The target is an ArsR family transcriptional regulator from Eremococcus coleocola.

Target sequence: MQHEHELVQIFKLLGHPIRLTIVKLLSDADHMTVGAIVDAVELPQPTVSQQLAKLKAGNIVDAERAGTNVKYSLSNPIVKQIVKDIK

Starting nanobody, numbered sequentially along its chain: QVQLVESGGGLVQAGGSLRLSCAASGYTDSINFMGWYRQAPGKERELVAGISRRFDLTYYADSVKGRFTISRDNAKNTVYLQMNSLKPEDTAVYYCAAFAGRPPRPLYWGQGTQVTVSS

Predicted structure:
């Protein structure tokens, strides 16, 4: 039942067009800065940052400091497999 | 370099509908994003709905999901906001916004159109 609860939370988080698109972008790259994600999706940065925060709180992405920038990467192994399968 | 003109605002009863239009002119080929913000008296301006050229990606604020629909007519460089099931809390000045070109991309703003929803 713990596995099913995690899957439900993952589907709730990925059931959002912006979050799904961000996750797909991160599956194609090792990591991306917030600025690179904003440039790719062409939405206002506060909107993108809010969605990234939701993905991080749900343990789908990690944020890592690289100098003065924060880089996001896809960290959840279940999500990595889902995105790989839905190409 | 980009001008935005809103239309379609007005007074409507709760439960009713309005359709807002925003026509872009000028250097419209480089527009990457168009959207609708709203500002009620004493509140901050908030993004209500937006459409990105990339991935045909749409955004809706939680407060309007299922009630508002954004659409774009690329031939006319126009975006529409269909607002259904209107509530008194939707009362605000609605602003069309766009950004274009390369980063940094400042928002271009329209003059705003008043939407008033009476109970």

Every structure and binding outcome here comes from computational prediction, and none has been measured.

Problem: In the nanobody's CDR2, Y59 rests against target I18 and T47, while F99 in CDR3 lies on target E42, L43 and P44. What happens with Y59R and F99L together?

Solution: The mutant is predicted to be highly damaging, and the starting design remains the running best. No reliable binding pose emerges. Both changes remove an aromatic ring from a partly nonpolar surface, which may explain the loss, though either could be responsible.

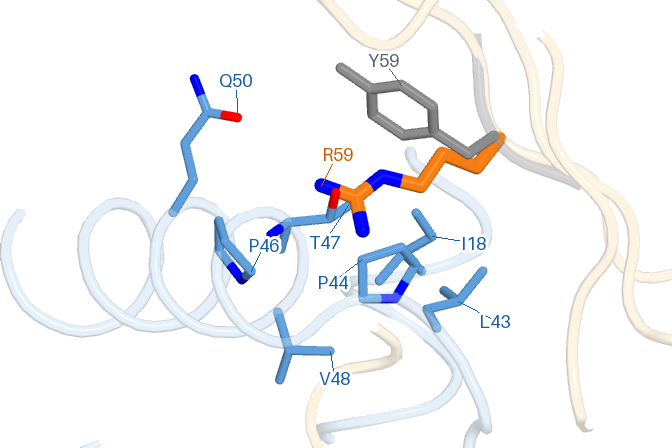
Y59R overlaid on the earlier pose near target I18 and T47, with the old side chain gray, the new one orange and target residues blue. The close-ups each come from a single predicted structure, whose polar contacts are dashed; a bond that most other predictions lack is treated as absent in the text.

Problem: Also in CDR2, R54 leans on target E42, and T58 only grazes target P17 and I18. How do R54N and T58V fare?

Solution: They underperform badly in silico, leaving the complex uncertain. Losing a long, positive side chain beside a glutamate is a plausible cause, but the effect of T58V cannot be separated from it.

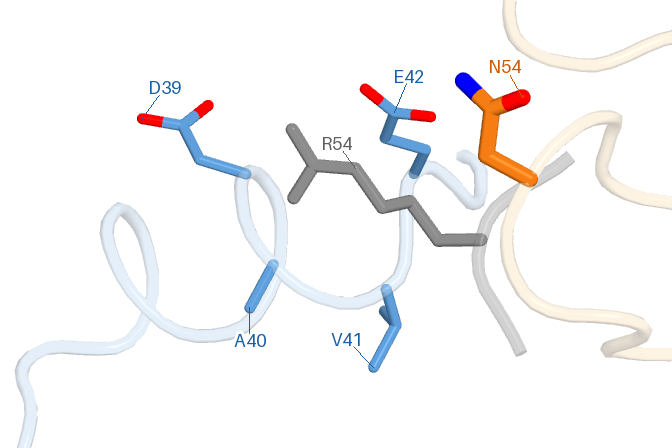
R54N overlaid on the earlier pose, beside target V41 and E42.

Problem: D56 in CDR2 makes no lasting contact with the target. Does D56G matter?

Solution: It is predicted to be beneficial, and this mutant becomes the running best. G56 makes no steady contact either. Nearby, the binder's S52 trades its hydrogen bond to the backbone of target E42 for packing against that residue, and the binder's R105 loses its salt bridge to E42. These contacts do not explain the gain. Glycine may let the loop turn more easily, or shedding a negative charge may help near an acidic patch.

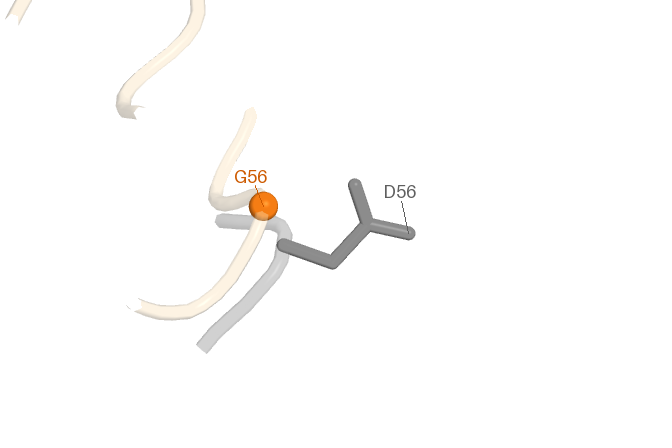
D56G, with no target residue close enough to be drawn.

Problem: N32 in CDR1 touches target E42 and hydrogen bonds to it, while T58 now just brushes target I18. What do N32R and T58Y do?

Solution: The pair outperforms the running best in silico, so both changes join D56G. R32 keeps the packing and forms a salt bridge with target E42, whereas Y58 still only skims I18. Pairing opposite charges is the likelier source of the gain, although neither change is tested alone.

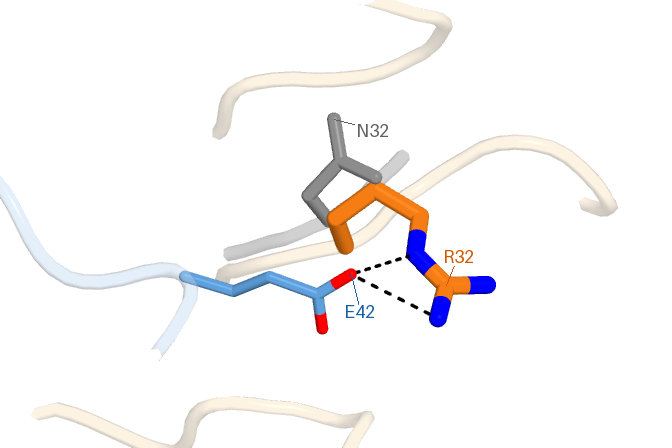
N32R next to target E42.

Problem: The leucine at CDR2 position 57 nestles among target P17, I18, T21 and V41. How does L57Q compare?

Solution: This single change is predicted to be severely deleterious, with no dependable pose. Glutamine is close to leucine in size, so the likely trouble is its polar amide, which would give up water for a largely hydrophobic patch.

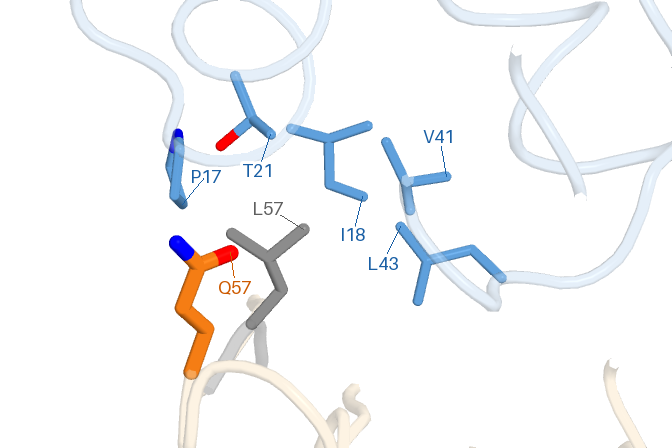
L57Q among target P17, I18, T21 and V41.

Problem: F55 in CDR2 covers target T21 and V41, and R105 in CDR3 has regained its salt bridge to target E42 in the running best. What follows from F55R with R105E?

Solution: The predicted damage is large. R55 still meets target V41 and hydrogen bonds to the backbone of A40, but E105 has no steady contact. The binder's R32 gains a salt bridge and a hydrogen bond with target D39, and its R54 a salt bridge with E42, while its S52 loses a hydrogen bond to the V41 backbone. The new bonds may fail to offset a glutamate near acidic residues or a charge on a nonpolar surface.

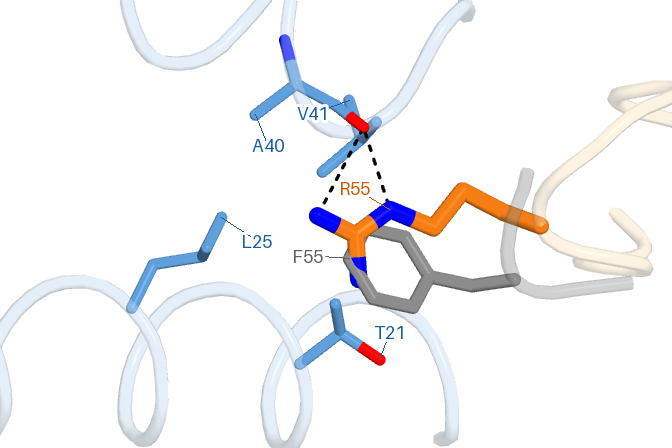
F55R near target T21, A40 and V41.

Problem: S52 in CDR2 hydrogen bonds to the backbone of target V41 and sits against E42 and L43, while the binder's Y59 lies on target I18 and T47. What is the effect of S52Y and Y59T?

Solution: The mutant falls far short of the running best in silico and has no convincing pose. Tyrosine is probably too big for the serine's place, and threonine may be too short to cover the surface under Y59.

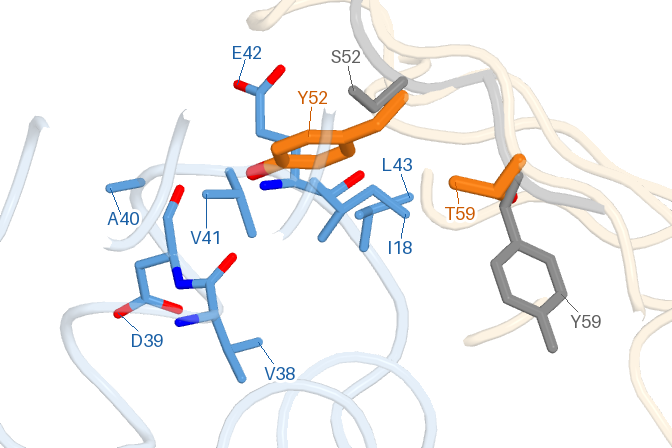
S52Y and Y59T overlaid on the earlier pose, near target I18, V41, E42 and L43.

Problem: The binder's L57 contacts target P17, I18, T21 and V41, and its R105 pairs with target E42. Where do L57W and R105L lead?

Solution: Together they are predicted to be very damaging, and the binder's placement becomes unreliable. Tryptophan is hydrophobic but may overfill the site, while leucine at 105 cannot form a salt bridge. Either could account for the result.

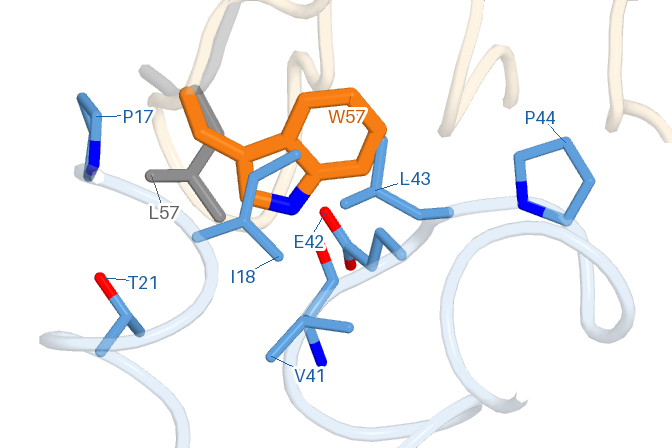
L57W overlaid on the earlier pose, among target P17, I18, T21 and V41.

Problem: F33 in CDR1 presses on target L43 and P44, which the binder's F99 also touches, along with E42. How does the design respond to F33H and F99I?

Solution: It underperforms by a wide margin in silico, without a trustworthy pose. The two phenylalanines appear to cradle this leucine and proline, a job that a polar histidine and a branched isoleucine may do poorly.

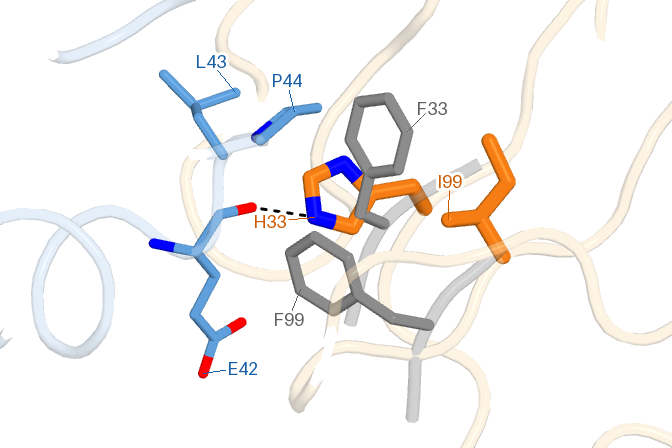
F33H and F99I beside target E42, L43 and P44.

Problem: The binder's R32 forms a salt bridge with target E42, and its S52 bonds to the backbone of target V41 while touching E42 and L43. What comes of R32Y and S52V?

Solution: A strongly deleterious effect is predicted, and no clear pose is found. Tyrosine lacks the charge for the salt bridge, and valine has no hydroxyl to offer the backbone, so the mutant probably weakens the polar grip on this stretch.

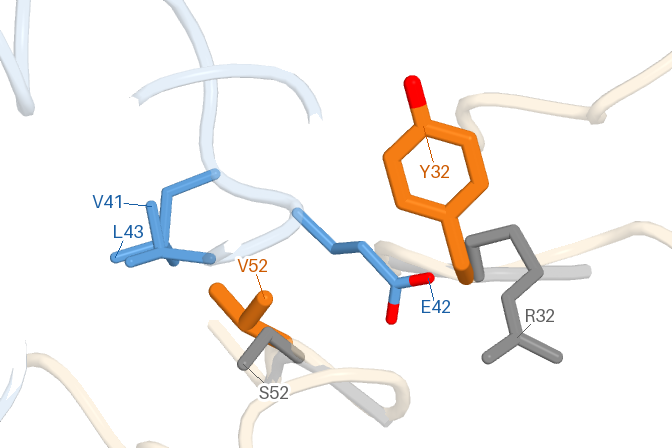
R32Y and S52V overlaid on the earlier pose, by target V41, E42 and L43.

Problem: With the binder's L57 seated on target P17, I18, T21 and V41, and its R105 paired with target E42, what do L57R and R105S bring?

Solution: They are predicted to be highly damaging, and the pose is unresolved. A charge on that hydrophobic patch is likely costly, in keeping with L57Q, although the shorter, neutral side chain at 105 may contribute.

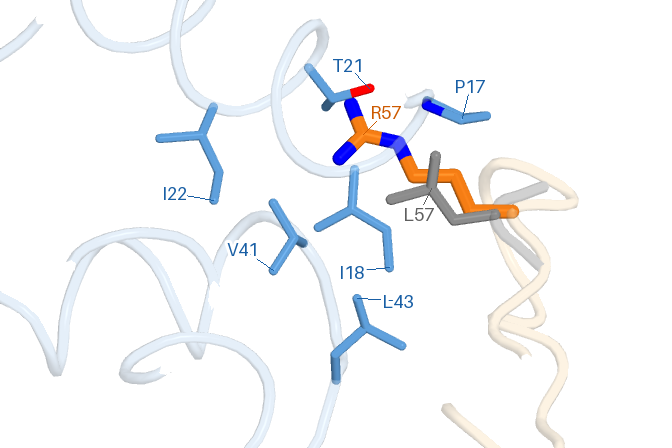
L57R overlaid on the earlier pose, near target P17, I18, T21 and V41.

Problem: G101 in CDR3 has no consistent contact with the target. What does G101R do?

Solution: It underperforms in silico, plainly but less severely than the earlier losses. R101 does form a salt bridge with target E42. The binder's R105 gains one with target D39 and its S52 trades packing on E42 for a hydrogen bond to that residue's backbone, but its P103 comes away from D39. Perhaps the loop needs glycine's flexibility, or E42 already has enough positive partners.

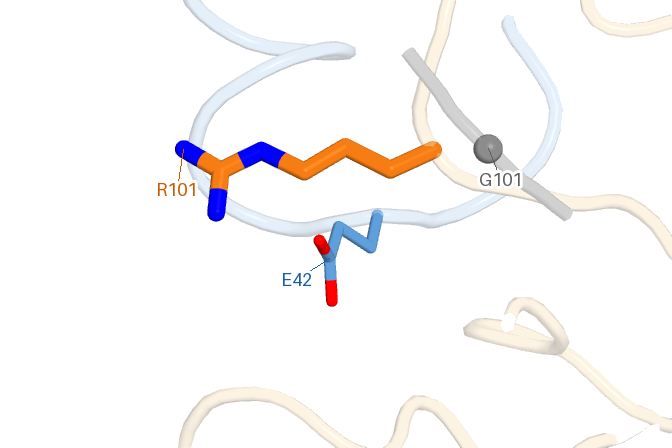
G101R beside target E42.

Problem: In the running best, R54 lies against target E42 and makes a backbone hydrogen bond with it. How does R54W perform?

Solution: On its own, it is predicted to be severely deleterious, and no pose can be trusted. As with R54N, a positive charge disappears from beside an acidic patch, which may be the common cause. The bulky ring could also be hard to accommodate.

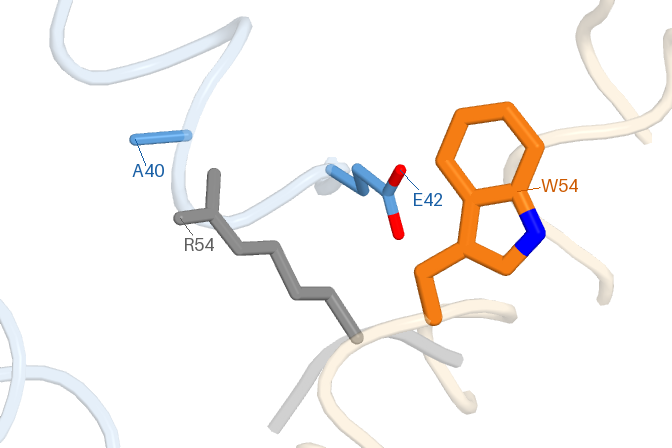
R54W near target A40 and E42.

Problem: R53 in CDR2 makes only glancing contact with target E42, while the binder's F99 spans target E42, L43 and P44. What is the result of R53A with F99H?

Solution: The mutant underperforms heavily in silico. A53 remains marginal, H99 holds on to target P44 alone, and the binder's P103 loses touch with target D39. The shrunken contact at 99 makes histidine the likelier culprit, though it is not tested separately.

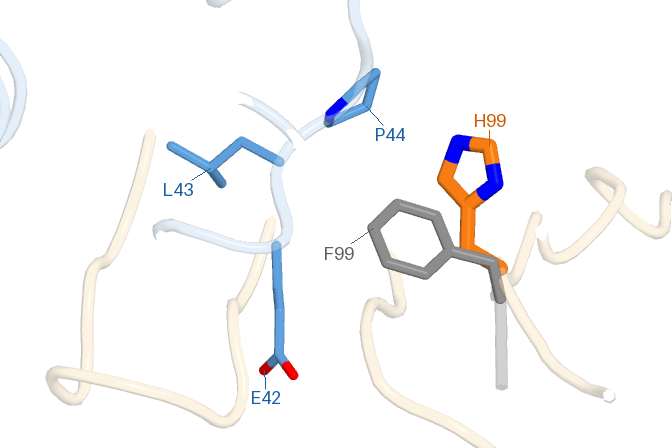
F99H next to target E42, L43 and P44.

Problem: Within CDR1, R32 makes its salt bridge to target E42 and F33 covers target L43 and P44. What happens with R32P and F33S?

Solution: The predicted effect is strongly damaging. P32 has no steady contact, and S33 turns to target E42, hydrogen bonding to its side chain and backbone. The binder's R53 and R102 gain salt bridges to target E42 and D39 respectively, and its P104 reaches target V38, while its S52, R54 and P103 lose contacts. This rearrangement apparently cannot replace the ring at 33 and the charge at 32.

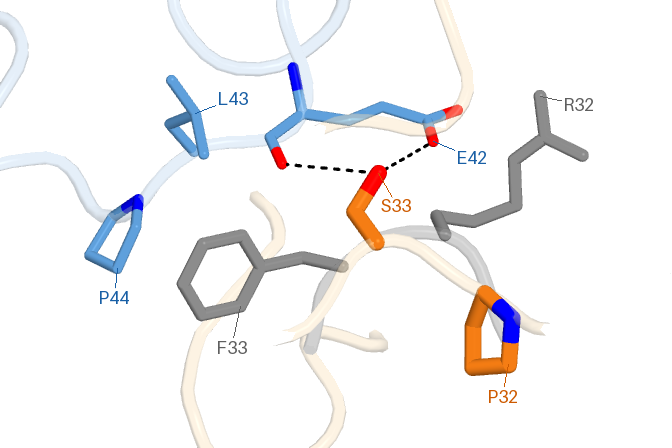
F33S and R32P by target E42, L43 and P44.

Problem: The binder's S52 tucks against target V41, E42 and L43, and its Y59 against target I18 and T47. How do S52F and Y59W compare with the running best?

Solution: They are predicted to be very deleterious and yield no credible pose. Phenylalanine removes the hydroxyl at 52 and probably crowds the target backbone. Tryptophan keeps 59 aromatic, but its own effect cannot be read from this pair.

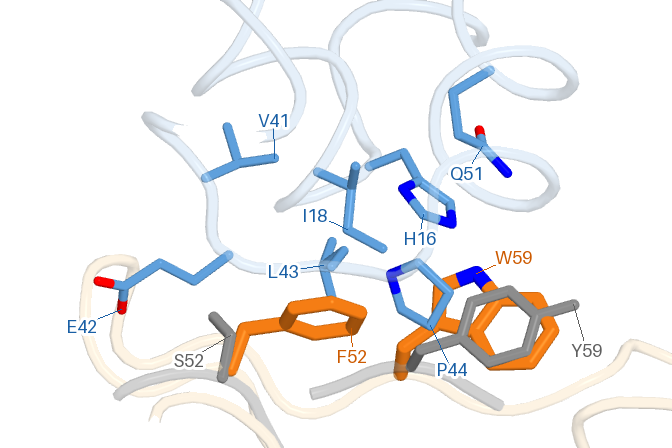
Y59W and S52F overlaid on the earlier pose, near target I18, V41, E42 and L43.

Problem: The binder's R53 hardly meets target E42, and its F55 rests on target T21 and V41. What do R53L and F55V do together?

Solution: The combination is predicted to be advantageous and becomes the running best. L53 makes no steady contact, while V55 keeps target V41 and exchanges T21 for E42. The binder's S52 swaps packing on E42 for a hydrogen bond to its backbone, and R54 loses its contacts with E42. A smaller nonpolar residue at 55 may let the loop settle better, but the credit belongs to the pair.

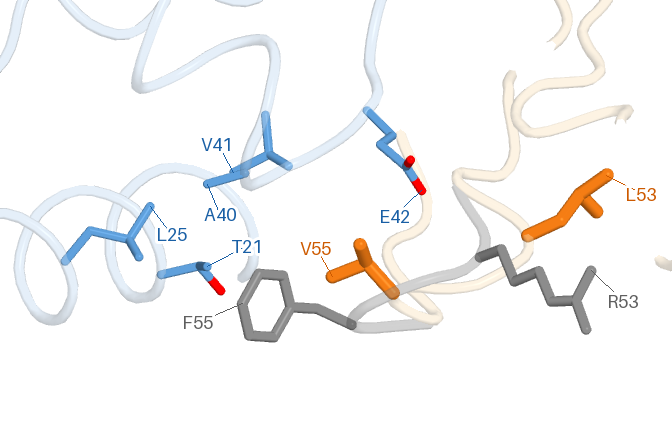
F55V and R53L near target T21, V41 and E42.

Problem: The binder's Y59 still lies on target I18 and T47, and its F99 on target E42, L43 and P44. What about Y59P and F99W?

Solution: This mutant underperforms drastically in silico, with no well-defined pose. Proline removes the aromatic surface and may distort the backbone, while tryptophan may be too large for the space phenylalanine fills.

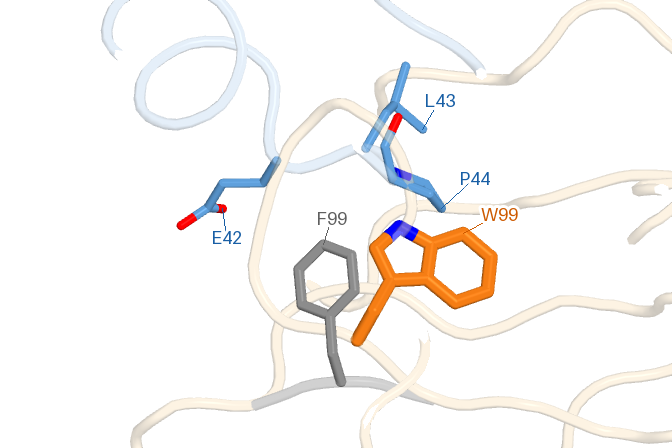
F99W overlaid on the earlier pose, beside target E42, L43 and P44.

Problem: The binder's V55 contacts target V41 and E42, and its R105 now only skirts target V38 and D39. How do V55R and R105E fare?

Solution: They are predicted to be highly deleterious. R55 keeps only target V41, E105 has no steady contact, and the binder's F99 loses target E42. With no salt bridge at 105 to break this time, repulsion from the acidic patch or a poorly placed arginine at 55 is the more plausible explanation.

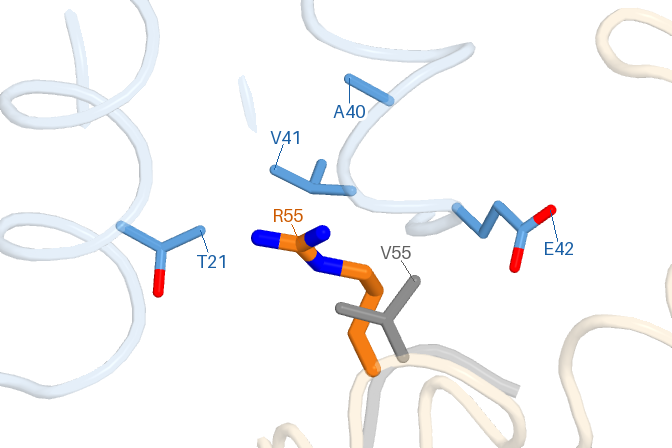
V55R near target T21, A40, V41 and E42.

The best design overall carries N32R, R53L, F55V, D56G and T58Y. It far outperforms the starting nanobody in silico, and its interface is predicted with confidence.

Its sequence: QVQLVESGGGLVQAGGSLRLSCAASGYTDSIRFMGWYRQAPGKERELVAGISLRVGLYYYADSVKGRFTISRDNAKNTVYLQMNSLKPEDTAVYYCAAFAGRPPRPLYWGQGTQVTVSS

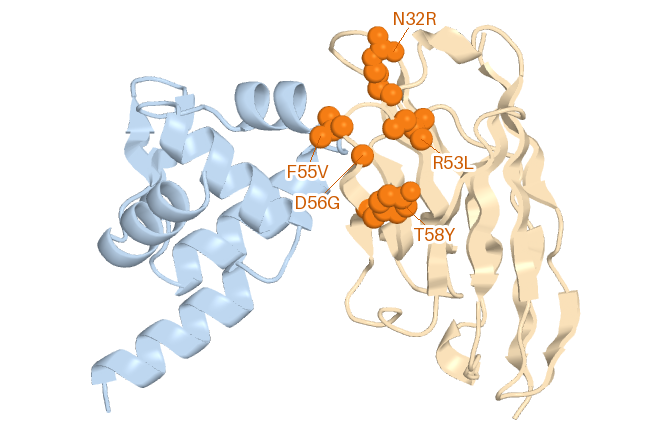
The whole final complex, with the target pale blue, the binder pale orange and side chains that differ from the start as orange spheres.

The predictions favor a binder that grips the target from V41 to P44 and covers the neighboring helical surface. That means phenylalanines at binder positions 33 and 99 over target L43 and P44, leucine at 57 on target P17, T21 and V41, and tyrosine at 59 on target I18 and T47. They also favor a small serine at 52 to hydrogen bond with the target backbone, arginine at 32 to pair with target E42, a compact nonpolar residue at 55 and glycine at 56. Much of this evidence comes from paired changes, so the individual preferences are inferences.

The models disfavor a polar side chain at 57, bulk at 52, and arginine at 55 combined with glutamate at 105. Arginine at 54 and glycine at 101 look worth keeping, even though neither holds a steady contact in the best design. Extra salt bridges do not guarantee better predicted binding, since several mutants gain them and still fall behind.